# Interface edits in a minibinder against a RimJ/RimL acetyltransferase

The target is a protein N-acetyltransferase of the RimJ/RimL family from Actinomycetes.

Target sequence: MTLETDRLVLRDWAPDDAPVVLDILSRADVVRWLDDAQPVLLTNLDEARAKIGSWQDLVPPLKQWAIDVRDTGEVVGWVCLVPIPSSDGLVQIGWTLHPDAHGHGYASEAARTVLAHGLASGLPEIRALMIPDNEPSIRVARRLGMRDVGLTDLWYDGPSRVFLAP

Starting binder sequence: SDDDDEVLELFEDNPEDRALARRYRDIARELRRDATPEAVQEGLEVLRELRRASREARANGDKERYKNLRIVVDKMKILLSAIQREKLKL

Structure prediction before any mutation:
């Protein structure tokens, strides 16, 4: 399902997106903020294609959306509704941008639309989990109006700061 | 079924891991009966110890030990997540 905002098209992944996925996930300063289930930097297009393939198995309303900037046609990152691993079906919202796309409000714009979509689709609750000193992501969660419910080390091996919606 | 009891079968050859699996079994039974704050805290401590052991197994290249420890990690995560979800609905 494609979602749209004023500036963004949140869409399915295409094979031609593999180079930008590689560009984003080959960067230590990006990967260090992601969960420890994927600590390894991508090094080639085949790994990026495999990553895209792994995102296709999600059952609606769960999805990994490419963030496509309408005016440029460039994919600048992604926003997702995905299961929290081994949580008996709890759902998290996440976002990742290419570093060059920071500072334009894209994560907040995309995440606001996806959060509303998830709740409207019948998800009873949605969490955002992040490494505790990830200030940019904390600011996004606050802009979304999510409630800060503190720190936990329940779901990931290290501590997570947790925000909750509604 | 006694899924929590079956966990012990994974660790016949490692006394420390078997002791952790036993702690998981005992706290899981307690949590299913009565999820007091004290029981939740003990569950979180067992989870931390299981994770520490799983990191050791990974560092040593012990793939079977790692796999078995992660099974118990995942079971504990599922149980504590269900308890947390239930409390949020109250």
């Amino acid at each position: 399902m494609t979602l749209e905002t004023d500036r963004l098209v949140l869409r399915d992944w295409a094979p031609d997106d593999a180079p930008v996925v590689l560009d984003i996930l080959s960067r230590a300063d990006v990967v260090r903020w992601l969960d420890d289930a994927q600590p390894v930097l991508l090094t080639n297009l085949d790994e990026a294609r495999a990553k895209i393939g792994s995102w296709q198995d999600l059952v609606p309303p769960l999805k990994q959306w490419a963030i496509d900037v309408r005016d440029t046609g460039e994919v600048v990152g992604w926003v997702c509704l995905v299961p929290i691993p081994s949580s008996d079906g709890l759902v998290q919202i996440g976002w990742t941008l290419h570093p060059d796309a920071h500072g334009h409000g894209y994560a907040s714009e995309a995440a606001r639309t996806v959060l509303a979509h998830g709740l409207a689709s019948g998800l009873p609750e949605i969490r955002a989990l992040m490494i505790p000193d990830n200030e940019p992501s904390i600011r996004v969660a606050r802009r979304l109006g999510m409630r800060d419910v503190g720190l936990t080390d329940l779901w990931y091996d290290g501590p997570s700061r947790v925000f909750l919606a509604p | 079924s006694d899924d929590d009891d079956e966990v012990l079968e994974l660790f016949e050859d490692n006394p420390e891991d078997r002791a952790l699996a036993r702690r998981y079994r005992d706290i899981a039974r307690e949590l299913r009966r009565d999820a007091t704050p004290e029981a939740v805290q003990e569950g979180l401590e067992v989870l931390r110890e299981l994770r520490r052991a799983s990191r050791e197994a990974r560092a040593n290249g012990d793939k079977e030990r790692y796999k078995n420890l992660r099974i118990v990690v995942d079971k504990m995560k599922i149980l504590l997540s269900a308890i947390q979800r239930e409390k949020l609905k109250l």

All structures and outcomes described here are computed predictions that have not been verified by measurement.

## The target's P85–D88 and D153–D157 loops

Here K77S is predicted to lower binding relative to the reference, meaning the best design so far, initially the starting binder. Binder K77, on helix 4, lies against target S86 and W155 and hydrogen-bonds to the W155 backbone. Serine still touches S86 and bonds to the target backbone at S86 and L154, but both it and binder Q84 lose touch with W155. The new bonds apparently do not make up for lysine's reach.

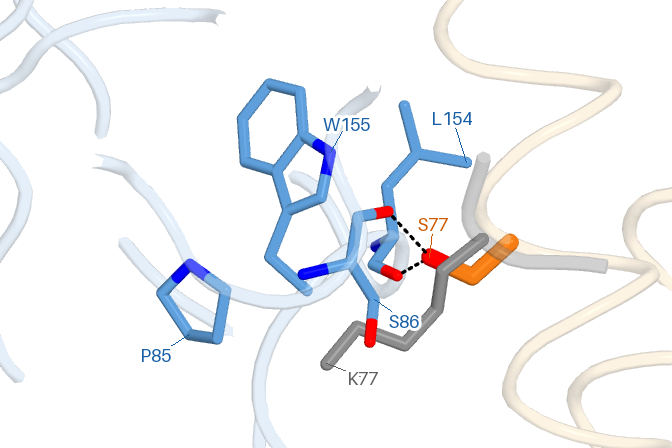
The K77S edit, with the old side chain in gray, the new one in orange and target P85, S86, L154 and W155 in blue. In every panel, a dashed line is a polar contact in that particular model; the text goes by what most predictions agree on, which may be fewer bonds.

Predicted binding under R51H is severely impaired. From helix 3, binder R51 hydrogen-bonds to the backbone of target D153, L154 and Y156, and rests against D157 in a salt bridge. The mutant cannot be placed reliably on the target. Histidine, shorter and mostly neutral, probably cannot span this acidic loop.

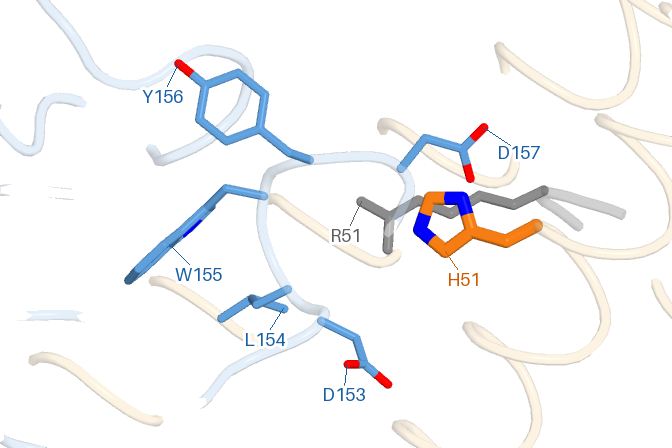
The R51H edit beside target residues D153 to D157.

If the binder is given I78Q, it will likely bind the target less well. Binder I78, on helix 4, contacts target S86 and D88. Glutamine keeps the D88 contact and a backbone hydrogen bond to S86, but no longer packs against that serine. Binder Q84 again leaves target W155, while binder A82 and L90 gain contacts with target D88 and R127, respectively. A compact, nonpolar side chain may suit this site better.

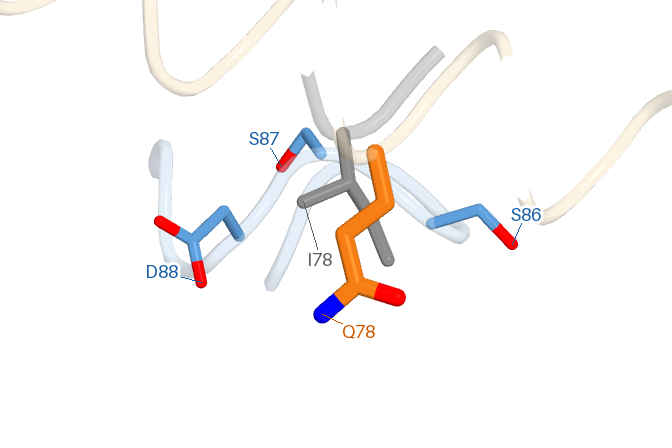
The I78Q edit beside target S86, S87 and D88.

Given K77R, the mutant is expected to fall far short of the reference in binding. The charge is conserved, yet no dependable complex emerges to replace the one in which lysine meets target S86 and W155. Together with K77S, this suggests that the site needs a long side chain but accommodates arginine's broad guanidinium group poorly.

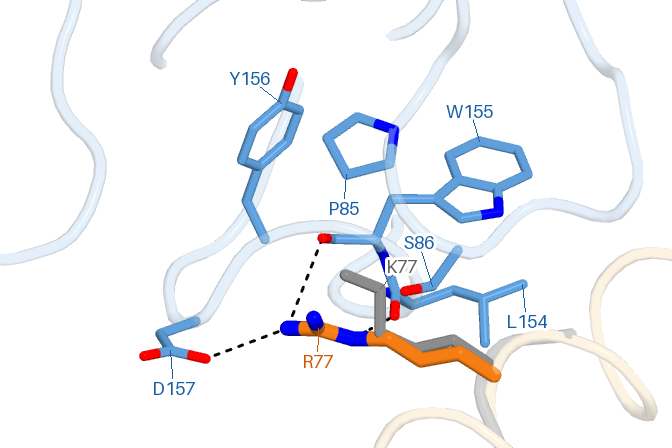
The K77R edit beside target P85, S86 and L154 to D157.

## Contacts around target L154 and L164

In terms of predicted binding, L44M is an improvement over the reference. Binder L44, on helix 3, sits against target L154, and methionine keeps that contact while also reaching D153. Its longer, flexible chain probably follows the loop surface more closely. This mutant becomes the reference.

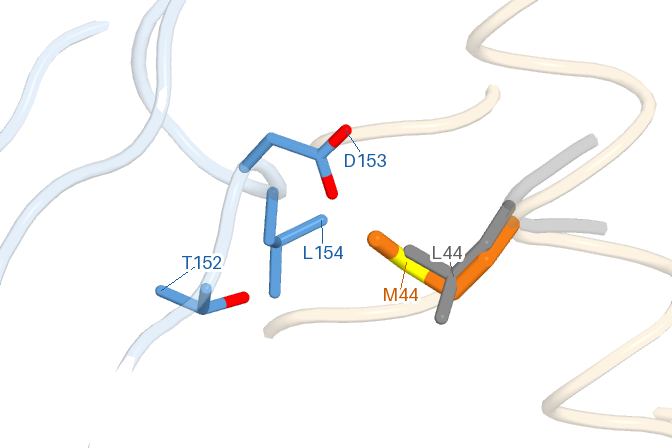
The L44M edit beside target T152, D153 and L154.

Here D74L+L80F sharply lowers modelled binding. In the reference, binder D74 touches and hydrogen-bonds to target S86, and binder L80 lies against target L154. The mutant has no well-defined position on the target. Removing a hydrogen-bond acceptor or crowding L154 with a ring could each be responsible, and the pair does not separate them.

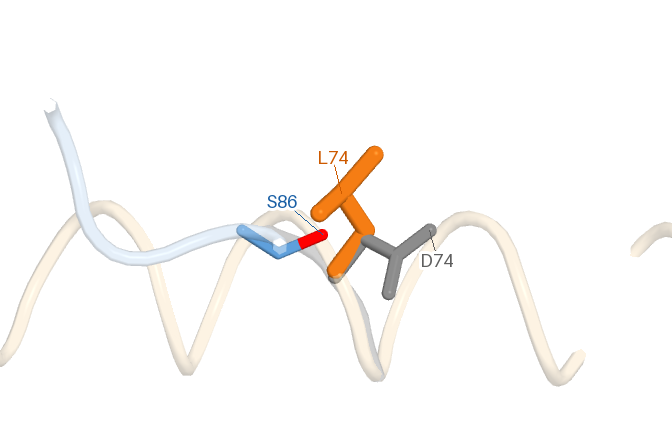
The D74L edit beside target S86, with the mutant laid onto the earlier design's pose.

Binding under L88A is predicted to be roughly preserved. Binder L88, late in helix 4, contacts target L164, whereas alanine only grazes target E125, R127 and L164. A contact between binder R58 and target Q38 also disappears. The leucine seems to contribute little, but the edit offers no clear gain and is not kept.

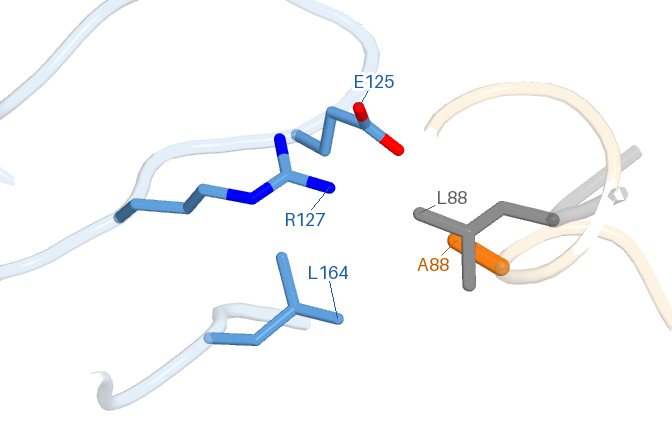
The L88A edit beside target E125, R127 and L164.

## The acidic loop from target D153 to D157

If the binder is given R51L+D74I, it will likely bind much more weakly. Neither aliphatic side chain can form the hydrogen bonds that binder R51 makes with the target's acidic loop or that binder D74 makes with target S86, and no trustworthy binding arrangement is found. The result agrees with R51H, although the share due to each edit is unknown.

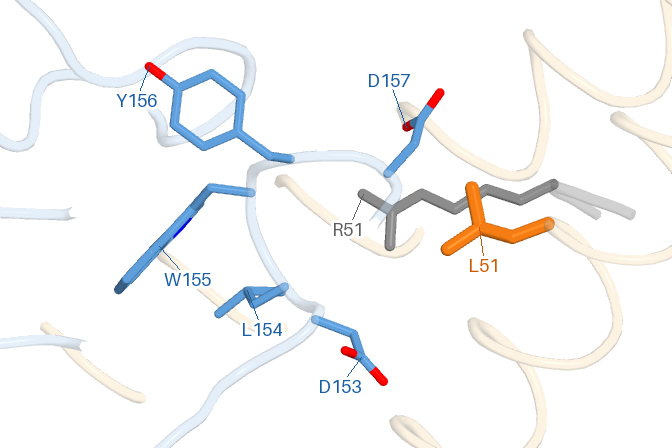
The R51L edit beside target residues D153 to D157.

Given M44L+R48H, the mutant is expected to bind far less well than the reference. The restored binder L44 only brushes target D153, and binder H48 offers that aspartate a hydrogen bond in place of arginine's salt bridge. Binder I78 and L88 also lose their respective contacts with target D88 and L164. Undoing L44M probably explains part of the decline, and the lost charge pair may add to it.

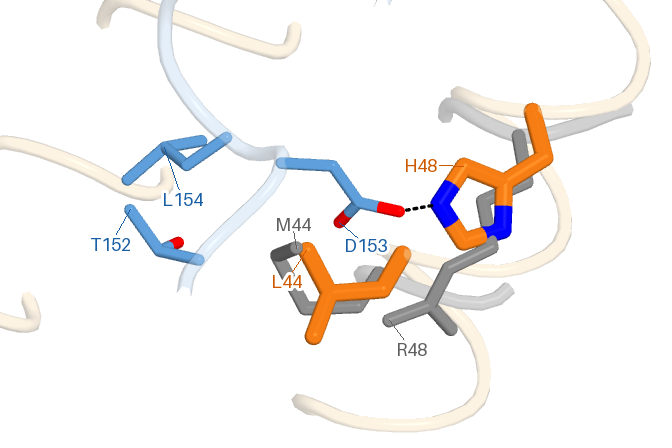
The M44L+R48H edits beside target T152, D153 and L154.

In terms of computed binding, R51K is a step backward from the reference. Lysine retains the hydrogen bonds to the backbone of target D153, L154 and Y156, but loses both the packing and the salt bridge with D157. Binder R58 also parts from target Q38. A long, positive donor thus appears to do part of the job, while arginine's broader tip can engage the backbone and lie against D157 at once.

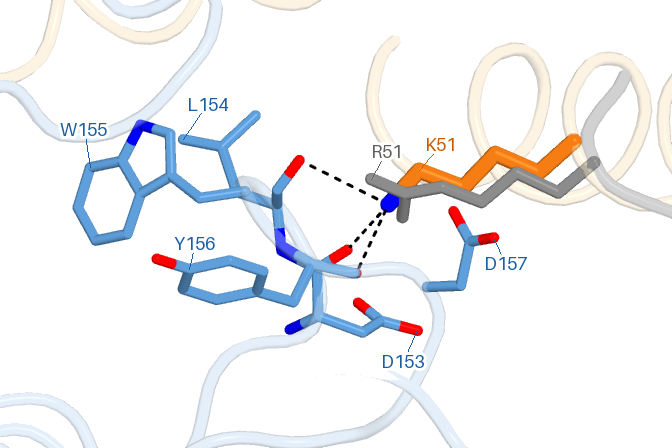
The R51K edit beside target residues D153 to D157.

Here R51Q+R70Y is predicted to lower binding greatly. Both binder arginines form salt bridges with target D157 in the reference. Binder Q51 merely skims the acidic loop, without the backbone hydrogen bonds, and binder Y70 hardly reaches target S86. Binder K77 gains contact with target L154, while binder D74 stops packing against S86. Given the other edits at position 51, its lost bonds are a plausible cause, but R70Y may contribute.

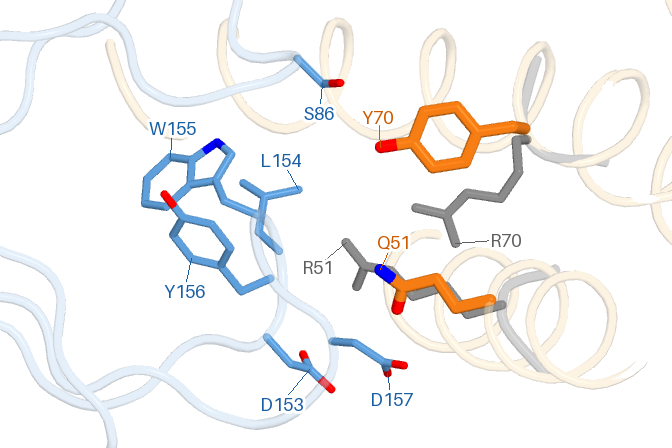
The R51Q+R70Y edits beside target S86 and D153 to D157.

Modelled binding under L47E+S81T is strongly impaired. In the reference, binder L47 packs against target L154, and binder S81 touches target S87 and hydrogen-bonds to W155. The mutant's placement is too uncertain for its contacts to be read. A carboxylate beside a leucine may be unfavorable, as may threonine's extra methyl group in a close-fitting site, but neither edit is tested alone.

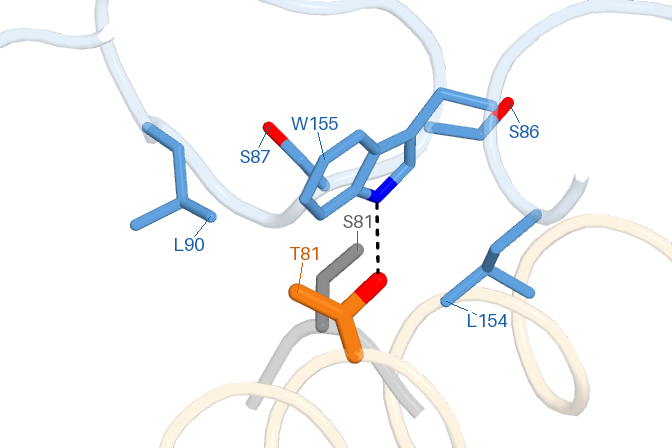
The S81T edit beside target S86, S87, L90, L154 and W155.

If the binder is given R70K, it will likely bind the target better. Binder R70, on helix 4, pairs with target D157, whereas lysine makes no persistent contact with the target. Binder R51 also loses its salt bridge to D157. These losses do not explain the gain, though they suggest that neither bridge is essential. The mutant becomes the reference, now carrying L44M+R70K.

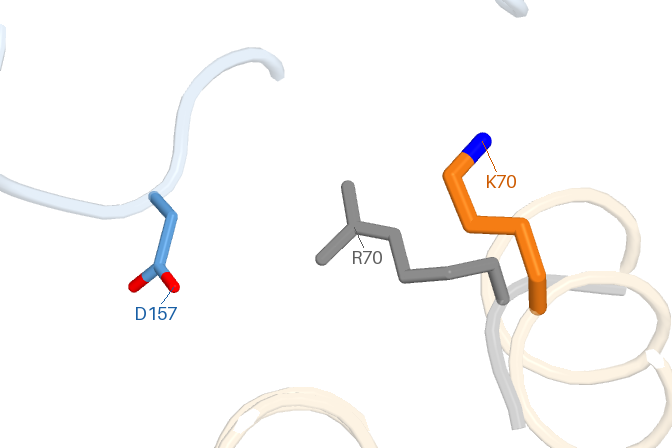
The R70K edit beside target D157.

## The binder's C-terminal region and the neighboring helix 3

Given R55I+R85F, the mutant is expected to fall well below the reference in binding. Binder R55 forms a salt bridge with target D157, which isoleucine scarcely reaches. Binder R85 bonds to both the backbone and the carboxylate of target D88, while phenylalanine instead leans on target L90 and E125. Binder R51 regains its bridge to D157, apparently without compensating. The large loss could come from either edit or both.

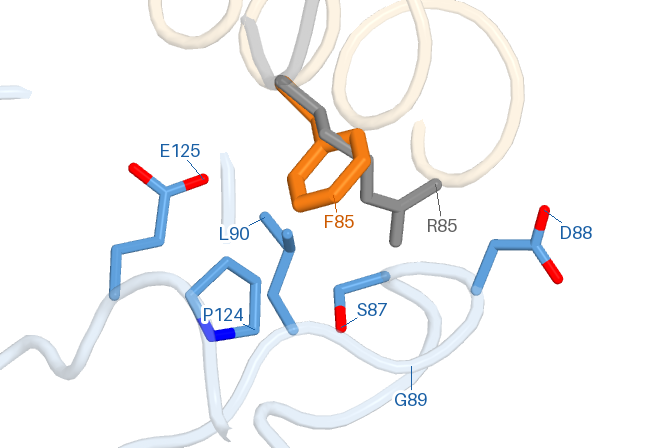
The R85F edit beside target S87 to L90, P124 and E125.

In terms of predicted binding, L79I+Q84R is a large improvement over the reference. Binder position 79 has no lasting target contact before or after. Binder Q84 touches target W155, and arginine keeps that contact, extends over target L90 and R127, and forms a salt bridge with E125. Binder R85 switches from target D88 to E125, and binder I78 stops packing against target S86.

The gain comes even though both arginines approach the like charge of target R127, and R85 also nears target R147. Wider packing and pairing with E125 are a plausible explanation, but an indirect effect of L79I cannot be excluded. Both edits pass into the new reference.

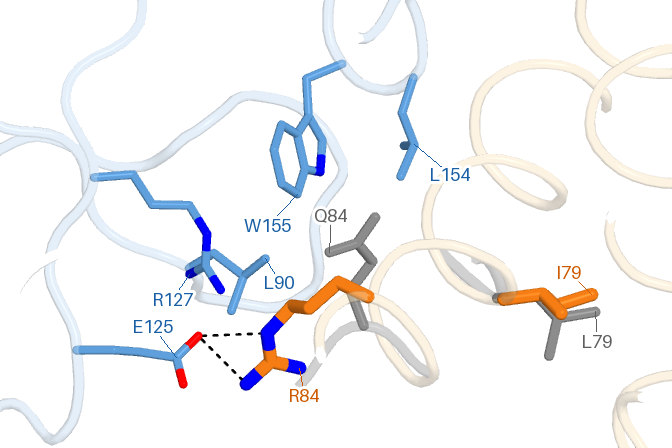
The L79I+Q84R edits beside target L90, E125, R127, L154 and W155.

Here I78Y lowers computed binding by a wide margin. Tyrosine keeps isoleucine's contact with target D88, adds a hydrogen bond to it and shows a backbone hydrogen bond to target S86. Elsewhere, binder R48 stops packing against target D153. The contacts do not account for so large a loss, but as with I78Q, a larger and more polar side chain fares worse.

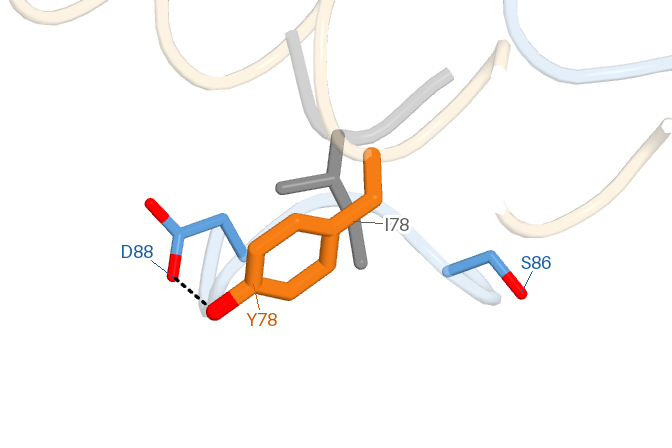
The I78Y edit beside target S86 and D88.

Binding under M44Y is expected to be severely impaired. Binder M44 fits against target D153 and L154, while the tyrosine mutant settles into no convincing pose. Since methionine outperforms both leucine and tyrosine, the site seems to reward flexible reach and to tolerate a rigid ring poorly.

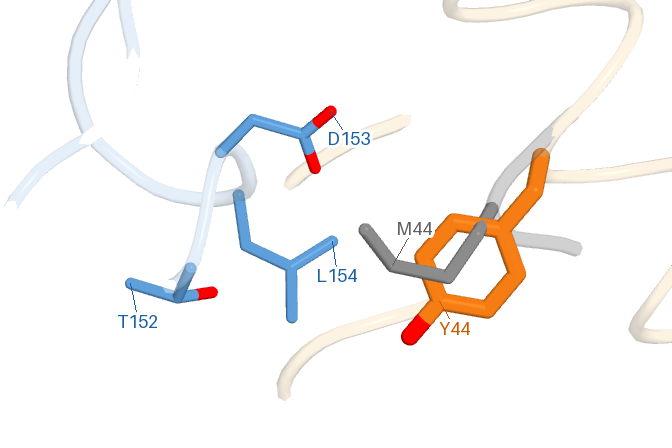
The M44Y edit beside target T152, D153 and L154.

If the binder is given L47F+L90E, it will likely bind far worse. Binder F47 still contacts target L154. The binder's terminal L90 rests on target T152 and W155 and makes a backbone hydrogen bond to R127, but glutamate holds no stable contact, perhaps because it cannot replace leucine's nonpolar surface.

Binder R51 also loses its bonds to the backbone of target L154 and Y156, and binder M44 leaves target D153. New contacts from binder R51 to target D153, and from binder R84 to target T152 and L154, do not appear to offset this. Either edit could drive the rearrangement, and neither is kept.

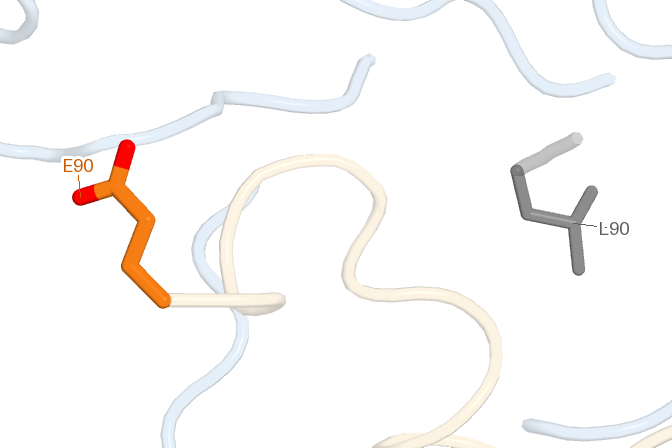
The L90E edit, with the old binder laid onto the new pose and no target residue close enough to be drawn.

## The whole interface

The best design overall carries L44M+R70K+L79I+Q84R. It is predicted to bind far better than the starting binder, and its interface is modelled with confidence.

Final binder sequence: SDDDDEVLELFEDNPEDRALARRYRDIARELRRDATPEAVQEGMEVLRELRRASREARANGDKERYKNLKIVVDKMKIILSAIRREKLKL

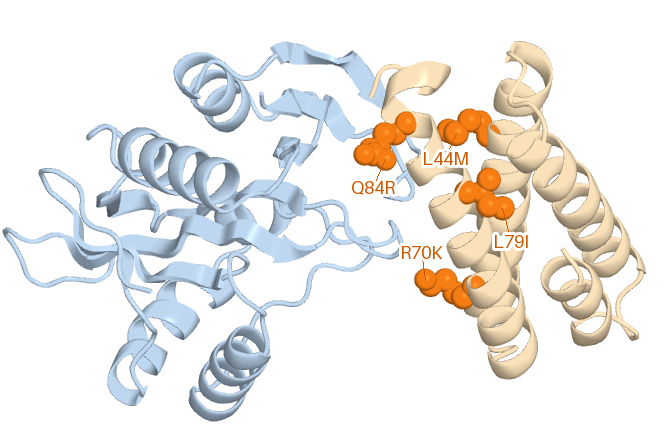
The final complex, with the target in pale blue, the binder in pale orange and side chains that differ from the start as orange spheres.

The predictions favor a binder that grips the target's D153–D157 loop through both hydrogen bonds and nonpolar packing. Binder position 51 calls for arginine to bond to the loop backbone, flanked by R48 and R55, which pair with target D153 and D157. Target L154 is best covered by a flexible methionine at binder position 44, alongside leucines at 47 and 80. At binder position 70, lysine is preferred to arginine, for reasons the contacts do not reveal.

Along binder helix 4, the predictions favor lysine at 77 against target S86 and W155, and compact isoleucine at 78 against target D88. Binder D74 and S81 supply short hydrogen-bonding groups, R84 and R85 pair with target E125 in a design that also carries I79, and binder L90 covers target T152 and W155. The evidence for these latter positions comes only from paired edits. Binder position 88 appears tolerant of alanine.

The predictions disfavor replacing binder R51 or K77, even with the same charge, and placing tyrosine at 44 or 78. Paired edits also argue against exchanging polar contact residues for hydrophobic ones, or putting glutamate where a leucine packs against the target.